A phenylalanine, the first of an adjacent pair on a helix late in the target's chain, is the landmark of this site. Nearby helices add leucines and an isoleucine to make a hydrophobic patch with polar and charged neighbors. The target is a DisA/LigA helix-hairpin-helix motif domain-containing protein from Perciformes, or possibly one domain of it.

Target sequence: MFPLGCVSSLCPKRHGGTSSRLLDPLVLALVQHVPGVGRVKALALLERFSSIQQLCNAAPAQLEPIVGQAAAQQIHGFFHKDTAAGT

Starting design, a 75-residue minibinder: SLYTIIFDRRERTVVVRDENGNEKKLSPKEAALTFRIFGIEPIDGDSDDPPIVPQVVSSDFVTLLLNFVAAQANS

In silico complex, binder last:
């Protein structure tokens, strides 16, 4: 069991934390609000895309290996509802 | 409908424009959060980089984004 050591001056420079902008806790929280995206899928998406613009523009084929076919269609539809078949 | 999020990197402002041309300027706190979310850096001083950065997004995403940044700005 790890004892409480919530803040340390010896904490390494965010190597396992927010080394990229898309691992920013703010961005992670935003992406989790996308329908069909929980914490696991959000982390996986942010690992693969370098920007929120890239994620927004991703085709279903780019999303499927990360989140699966059903989630990929749901996410893509959310970002592209006005241009995709969304009856 | 599609919306355009317009980042002004020099003035550090964000304007959301719908397809009809109606524009809404975000508060300074909301704008700062939006810059952070998109990873767009402001310009300090003289630079040849383009100051205006447009991003085209769906209406559903704009709604999510604006509600999210408004909530964060009030926290």
């Amino acid at each position: 069991m790890f004892p409480l050591g919530c803040v340390s001056s010896l904490c390494p420079k965010r190597h396992g934390g927010t080394s990229s902008r898309l691992l920013d806790p703010l961005v992670l929280a935003l992406v989790q609000h996308v329908p069909g995206v929980g914490r696991v899928k959000a982390l996986a998406l942010l690992e693969r895309f370098s920007s929120i613009q890239q994620l927004c523009n991703a085709a279903p084929a780019q999303l499927e290996p990360i989140v699966g076919q059903a989630a990929a269609q749901q996410i893509h539809g959310f970002f592209h509802k006005d241009t995709a078949a969304g009856t | 409908s599609l919306y355009t999020i317009i980042f002004d990197r020099r003035e550090r402002t964000v304007v959301v424009r719908d397809e009809n041309g109606n524009e809404k300027k975000l508060s300074p706190k909301e704008a700062a959060l939006t810059f952070r979310i998109f990873g767009i850096e402001p310009i300090d001083g003289d630079s040849d980089d383009p100051p205006i950065v447009p991003q085209v997004v769906s209406s559903d995403f704009v709604t999510l984004l604006l509600n999210f940044v408004a909530a964060q700005a009030n926290s």

All structures here are modeled, and every effect on binding is a computed estimate that no experiment has tested.

At the start, the binder's first helix sets Leu33, Ile37 and Phe38 against target Leu26, Leu30, Ile52 and Gln53, while its Arg36 forms a salt bridge with target Asp24. On the second helix, Phe61 meets the landmark Phe78 and its neighbor Phe79, and Leu64 and Phe68 lie against target Leu30 and His33.

Round 1 tries I40A and L65K, for which the model expects binding to fall steeply. Binder Ile40 only grazes target Gln53, and binder Leu65 only grazes target Leu30. The variant cannot be placed reliably, so there are no new contacts to read. A lysine's charge may be unwelcome beside the hydrophobic patch, or either replacement may disturb the binder's own packing. The starting design stays.

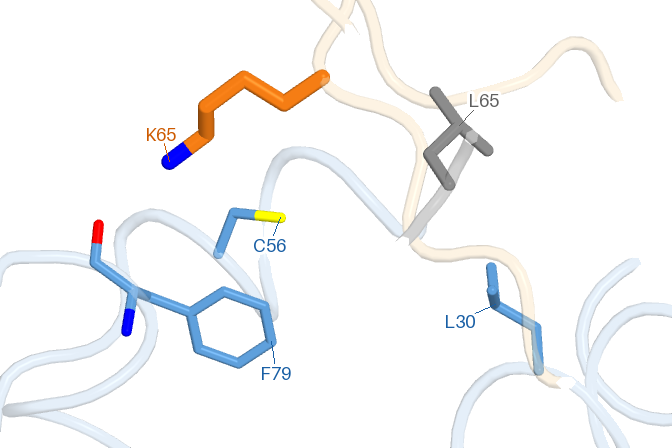
L65K near target Leu30, Cys56 and Phe79, with the variant laid onto the earlier pose; the old side chain is gray, the new one orange and target residues blue. Throughout, dashed lines are the polar contacts of just the one model drawn; the description keeps to bonds found in a majority of the models.

Computed for Q55P and S59A in round 2: essentially unaltered binding. Binder Pro55 rests on target Gln53 as the glutamine does, while Ala59 gives up the serine's hydrogen bonds to target Asp82. Those bonds seem to be worth little, as is common where water competes for polar groups. Neither replacement is adopted here.

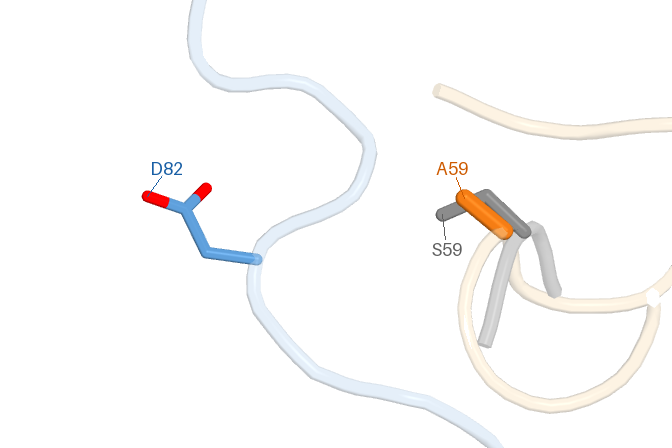
S59A beside target Asp82.

Versus the best design so far, round 3's I37R and Q55E variant is predicted to bind far worse. Binder Ile37 sits on target Leu26 and Leu30, and binder Gln55 on target Gln53; the variant finds no dependable position. Forcing a charged arginine among leucines is the likelier cause, though the glutamate cannot be cleared. Both are dropped.

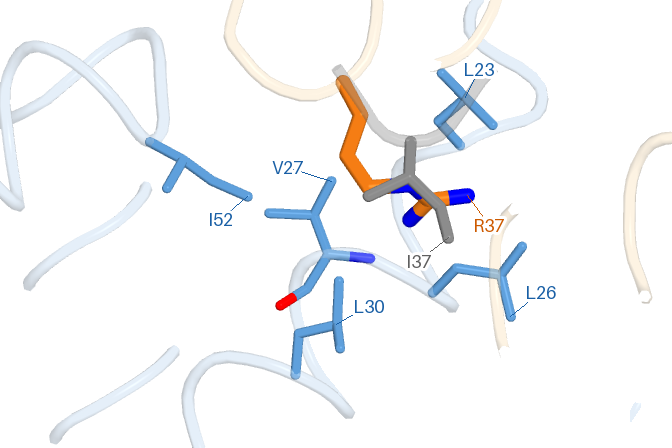
I37R with target Leu23, Leu26, Val27, Leu30 and Ile52.

With Q55H and S59K in round 4, the modeled binder appears to hold the target about as tightly. Its His55 keeps the contact with target Gln53, and its Lys59 makes no lasting contact, despite carrying the opposite charge to target Asp82. As in round 2, these positions look tolerant, and the starting design stands.

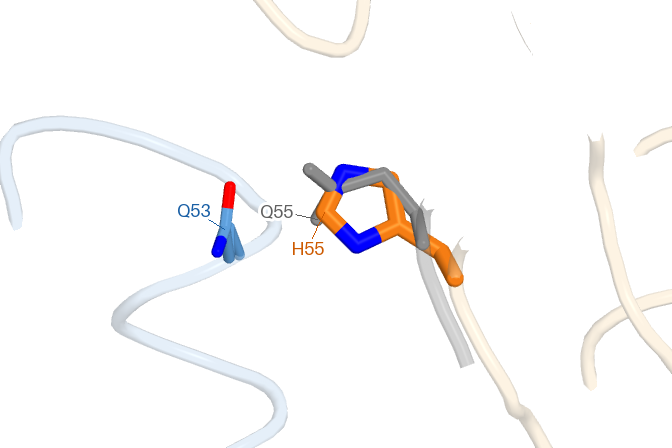
Q55H beside target Gln53.

Against the target, round 5's I40M and F61Q form is predicted to perform far worse than the best design so far. Binder Phe61 nestles among target Leu30, Cys56, Phe78 and Phe79, whereas Ile40 hardly reaches the target. No trustworthy complex emerges for the variant, plausibly because a polar amide cannot stand in for a ring in such oily surroundings. The pair is discarded.

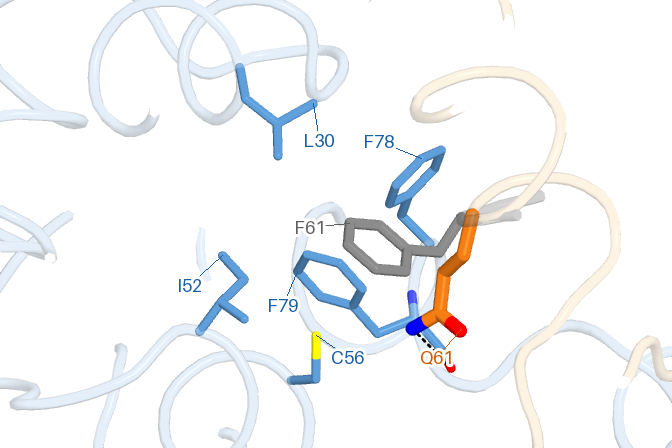
F61Q with target Leu30, Ile52, Cys56, Phe78 and Phe79.

For L64V and Q72E in round 6, the model expects binding to rise. The shorter binder Val64 keeps target His33 and Phe78 but lets go of Leu30 and Val34. Binder Glu72 lies on target Leu26 as the glutamine does, and binder Ser58 loses its hydrogen bond to the backbone of target Phe79. These contacts do not explain the gain, which could come from either replacement. Both are carried forward.

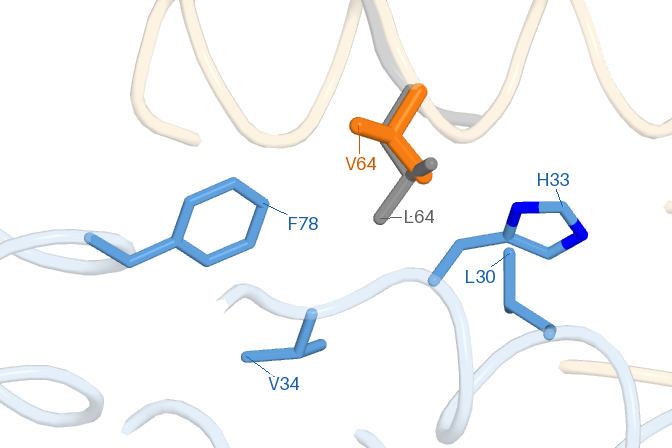
L64V with target Leu30, His33, Val34 and Phe78.

Computed for R36S and F61A in round 7: much weaker binding. Binder Ser36 loses the arginine's salt bridge to target Asp24 and its contact with target Leu26. Binder Ala61 still touches target Phe78 and Phe79, but not Ile52, which the ring reaches in the best design so far. Losing either the charge pair or the ring's bulk could be costly, and this round cannot separate them. Neither change is kept.

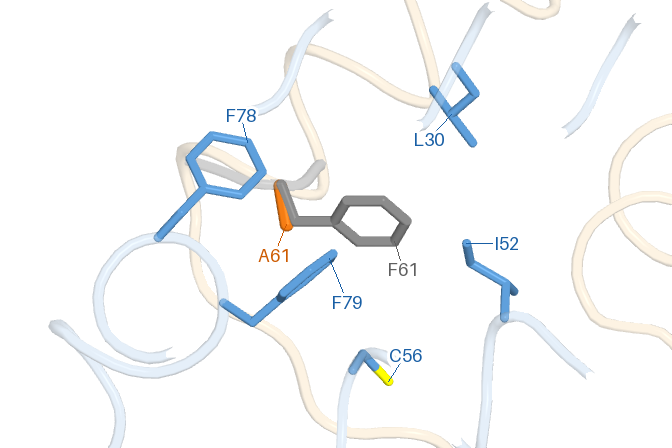
F61A with target Leu30, Ile52, Cys56, Phe78 and Phe79.

Versus the best design so far, round 8's I37L and S59A variant is predicted to bind better. Binder Leu37 keeps target Leu26 and Leu30, adds Val27, and forms a backbone-to-backbone hydrogen bond with target Ile52. Binder Ala59 gives up the bond to target Asp82, and other contacts rearrange. Leucine branches farther from the backbone than isoleucine and may fit this surface better. Round 2, where S59A brings no evident gain, supports that reading without proving it. Both replacements are carried forward.

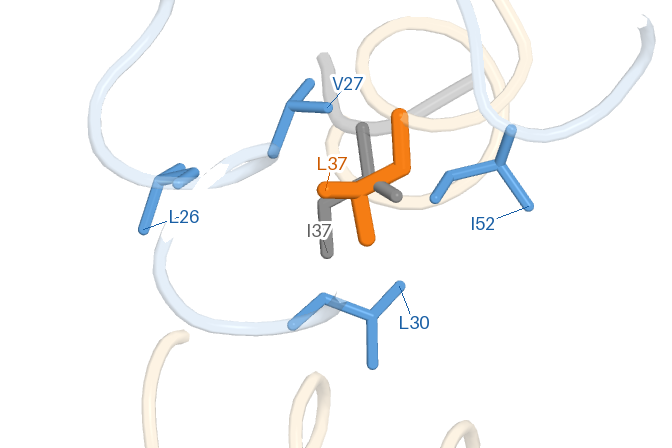
I37L with target Leu26, Val27, Leu30 and Ile52.

With V53Q and F68Y in round 9, the modeled binder appears to hold the target far less tightly. Binder position 53 only brushes the target either way. Binder Tyr68 keeps the ring's contacts with target Leu26, Ala29, Leu30 and His33 and even hydrogen-bonds to the Leu26 backbone, but binder Leu37 loses its backbone bond to target Ile52. Accommodating the hydroxyl may cost more than its new bond repays. The round 8 design stays.

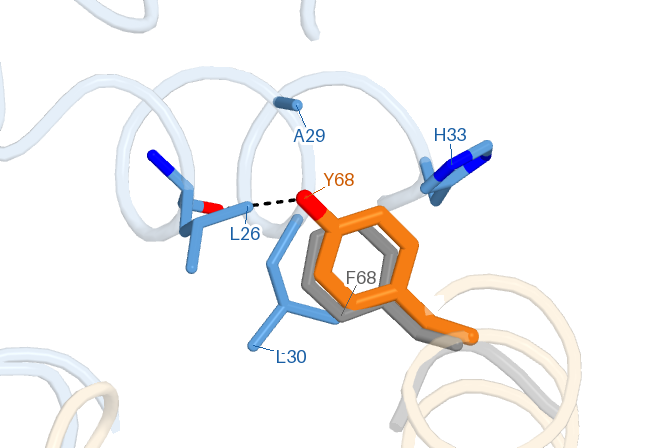
F68Y with target Leu26, Ala29, Leu30 and His33.

Against the target, round 10's I40L and F68I form is expected to perform far worse than the best design so far. Binder Ile68 no longer reaches target Ala29, binder Leu40 draws back from target Gln53, and the backbone bond to target Ile52 goes again. A compact, branched side chain probably covers this helix face less well than a flat ring. Both changes are dropped.

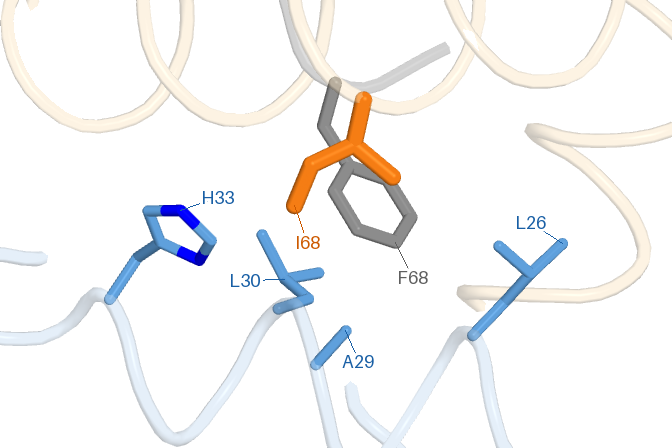
F68I with target Leu26, Ala29, Leu30 and His33.

For L33M and D60V in round 11, the model expects binding to hold about steady. Binder Met33 settles onto target Leu26, which the leucine now only skims, and binder Val60 leans on target Phe78 as the aspartate does. A negative charge at binder position 60 thus seems dispensable. The round 8 design remains in place.

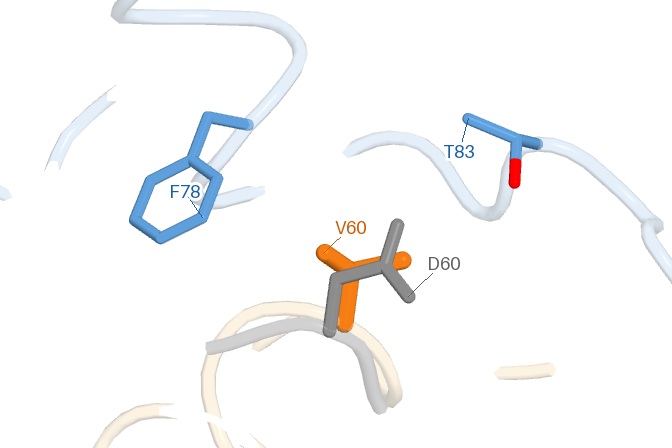
D60V with target Phe78 and Thr83.

Computed for V56Y and F61Y in round 12: tighter binding. Binder Tyr61 stays on target Phe78 and Phe79 but leaves Ile52, while binder Tyr56 has no lasting contact where the valine grazes target His80. Binder Phe38 gains a backbone hydrogen bond to target Gln53 and binder Leu65 meets target Leu30, although other contacts lapse, including Leu37's backbone bond. The tyrosine at 61 may seat the helices more favorably, but an indirect effect of Tyr56 is possible. Both are carried forward.

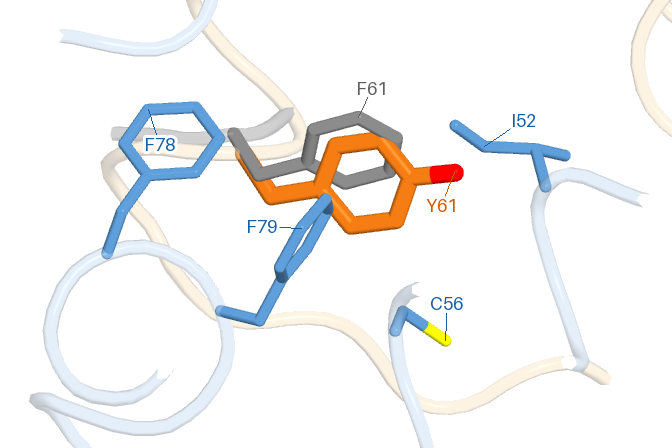
F61Y with target Ile52, Cys56, Phe78 and Phe79.

Versus the best design so far, round 13's V53E and T63S variant is predicted to bind worse. Neither binder position has a lasting target contact before or after, so the interface offers no explanation. Valine suits a strand, where position 53 sits, and its loss might unsettle the fold. The pair is set aside.

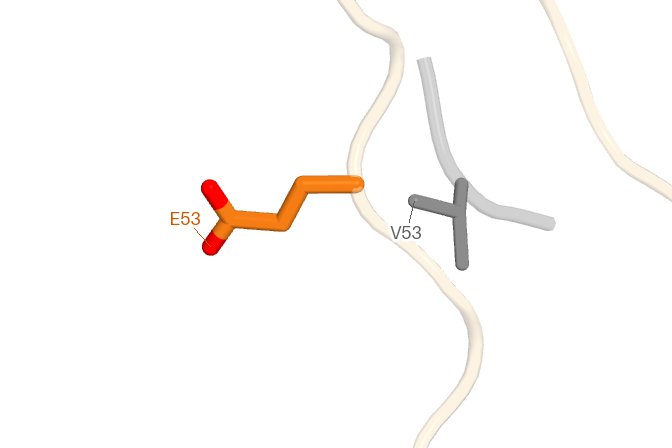
V53E, with no target residue close enough to be drawn.

With Y61F and V64L in round 14, the modeled binder appears to hold the target far less tightly. Both restore starting residues, and both reach more of the target: binder Phe61 adds Ile52, and binder Leu64 adds Leu30 and His33. Yet the binder's Phe38 loses its backbone bond to target Gln53, and its Leu65 leaves target Leu30. Extra local contact may come at the expense of the overall fit. The round 12 design stays.

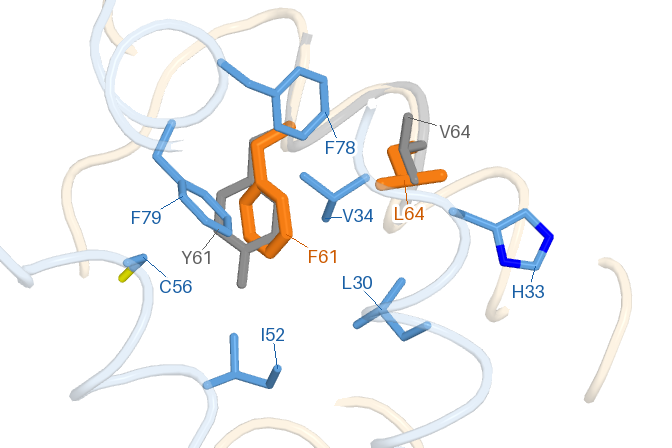
Y61F and V64L with target Leu30, His33, Val34, Ile52, Cys56, Phe78 and Phe79.

Against the target, round 15's F38L and F68I form is predicted to perform far worse than the best design so far. Binder Leu38 loses target Ile52 and keeps only a faint touch on Gln53, without the hydrogen bond. Binder Ile68 loses target Ala29 and His33. Either ring could matter, though every variant lacking Phe68 scores a large predicted loss, which suggests a specific need there. Both phenylalanines are retained.

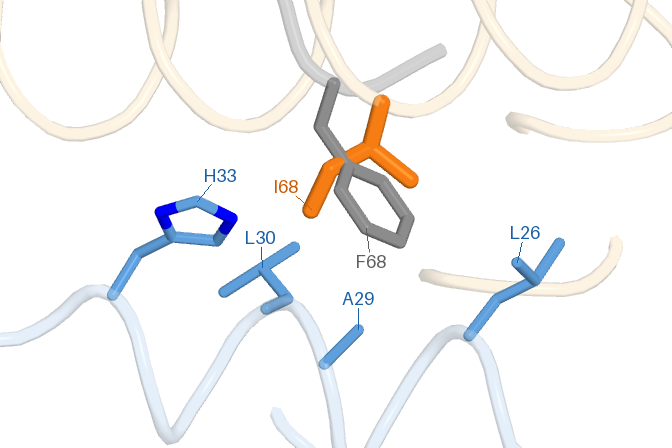
F68I beside target Leu26, Ala29, Leu30 and His33.

For L33F and Y61F in round 16, the model expects binding to fall. Binder Phe33 lies on target Leu26 as the leucine does. Binder Phe61 regains target Ile52, and despite new backbone bonds from the first helix, the same Phe38 and Leu65 contacts vanish as in round 14. The repetition points toward a preference for tyrosine at 61, although Y61F is never tested alone. Neither replacement is kept.

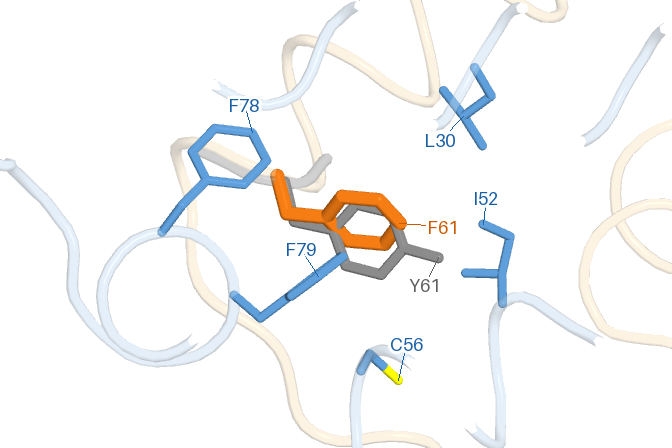
Y61F with target Leu30, Ile52, Cys56, Phe78 and Phe79.

Computed for S1N and Y61L in round 17: much weaker binding. The binder's first residue just brushes target Asp82 in either form. Binder Leu61 keeps target Phe79 but loses Phe78, and binder Leu65 slips off target Leu30. Hydrophobicity alone seems insufficient at 61, where a ring's breadth may be needed. The pair is rejected.

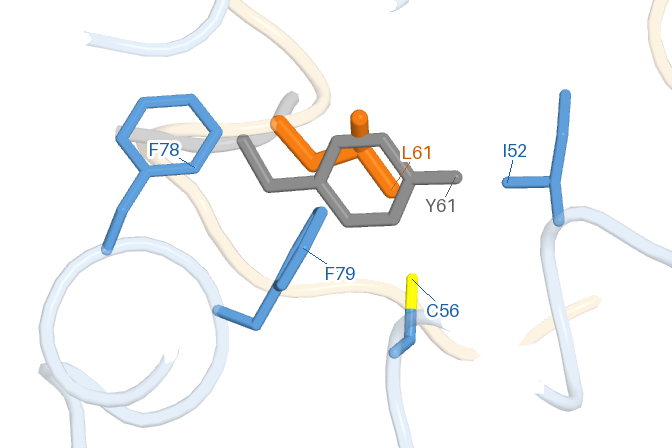
Y61L with target Ile52, Cys56, Phe78 and Phe79.

Versus the best design so far, round 18's A59Y and Y61K variant is predicted to bind far worse. The binder shifts, and its Lys61 leaves target Phe78 to lie along Cys56, Asn57, Phe79 and His80, hydrogen-bonding to the histidine. Binder Ser58 and Asp60 also release Phe78, and binder Tyr59 lacks the backbone bond that Ala59 now makes to target Asp82. The lysine's charge may be drawing it toward more polar surroundings. Neither change is adopted.

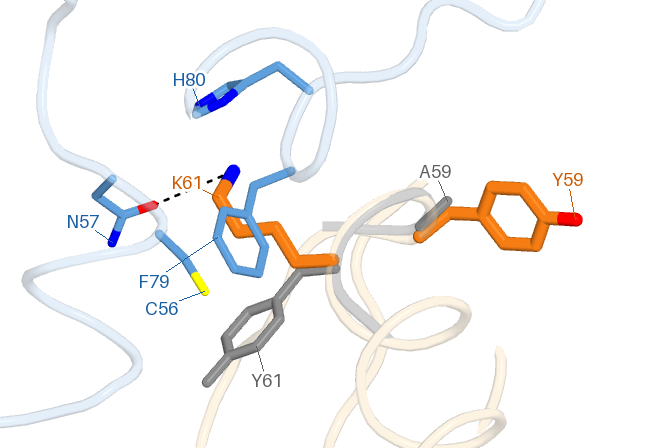
Y61K and A59Y with target Cys56, Asn57, Phe79 and His80, the old binder laid onto the new pose.

The best design overall comes from round 12 and carries I37L, V56Y, S59A, F61Y, L64V and Q72E. It is predicted to bind far better than the start, and its interface is modeled with confidence.

Final sequence: SLYTIIFDRRERTVVVRDENGNEKKLSPKEAALTFRLFGIEPIDGDSDDPPIVPQYVSADYVTVLLNFVAAEANS

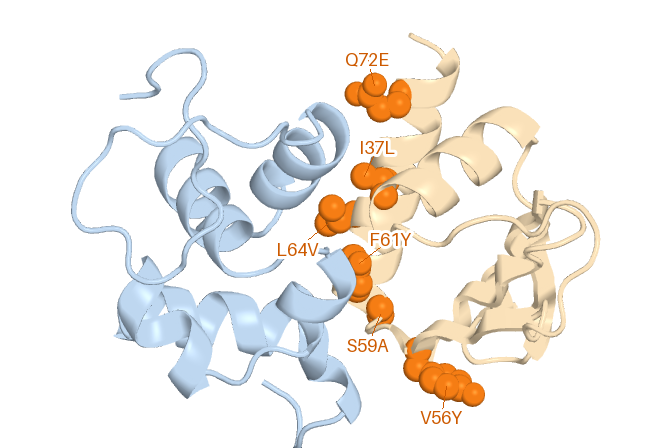
The whole final complex, with the target pale blue, the binder pale orange and the side chains that differ from the start as orange spheres.

The predictions favor a binder that covers this target's hydrophobic patch with two helices, though paired replacements make each position's preference an inference. On the second helix, they favor an aromatic ring at 61, preferably tyrosine, against target Phe78 and Phe79, and phenylalanine at 68 across target Leu26, Ala29, Leu30 and His33. A compact Val64 lies between them, accompanied by Glu72 beside target Leu26. On the first helix, they favor Leu37 on target Leu26, Val27 and Leu30, Phe38 on target Ile52 and Gln53, and Arg36 paired with target Asp24. Binder Ser58, never varied, hydrogen-bonds to the backbone of the target's phenylalanine pair.

Binder positions 33, 55, 59 and 60 accept at least some variety. The predictions argue against a positive charge at 37 or 65, a non-aromatic side chain at 61, a smaller residue at 36 or 38, and either isoleucine or tyrosine at 68. An added hydrogen bond or a wider local contact can accompany weaker predicted binding, so each replacement is best judged by how both helices sit afterward.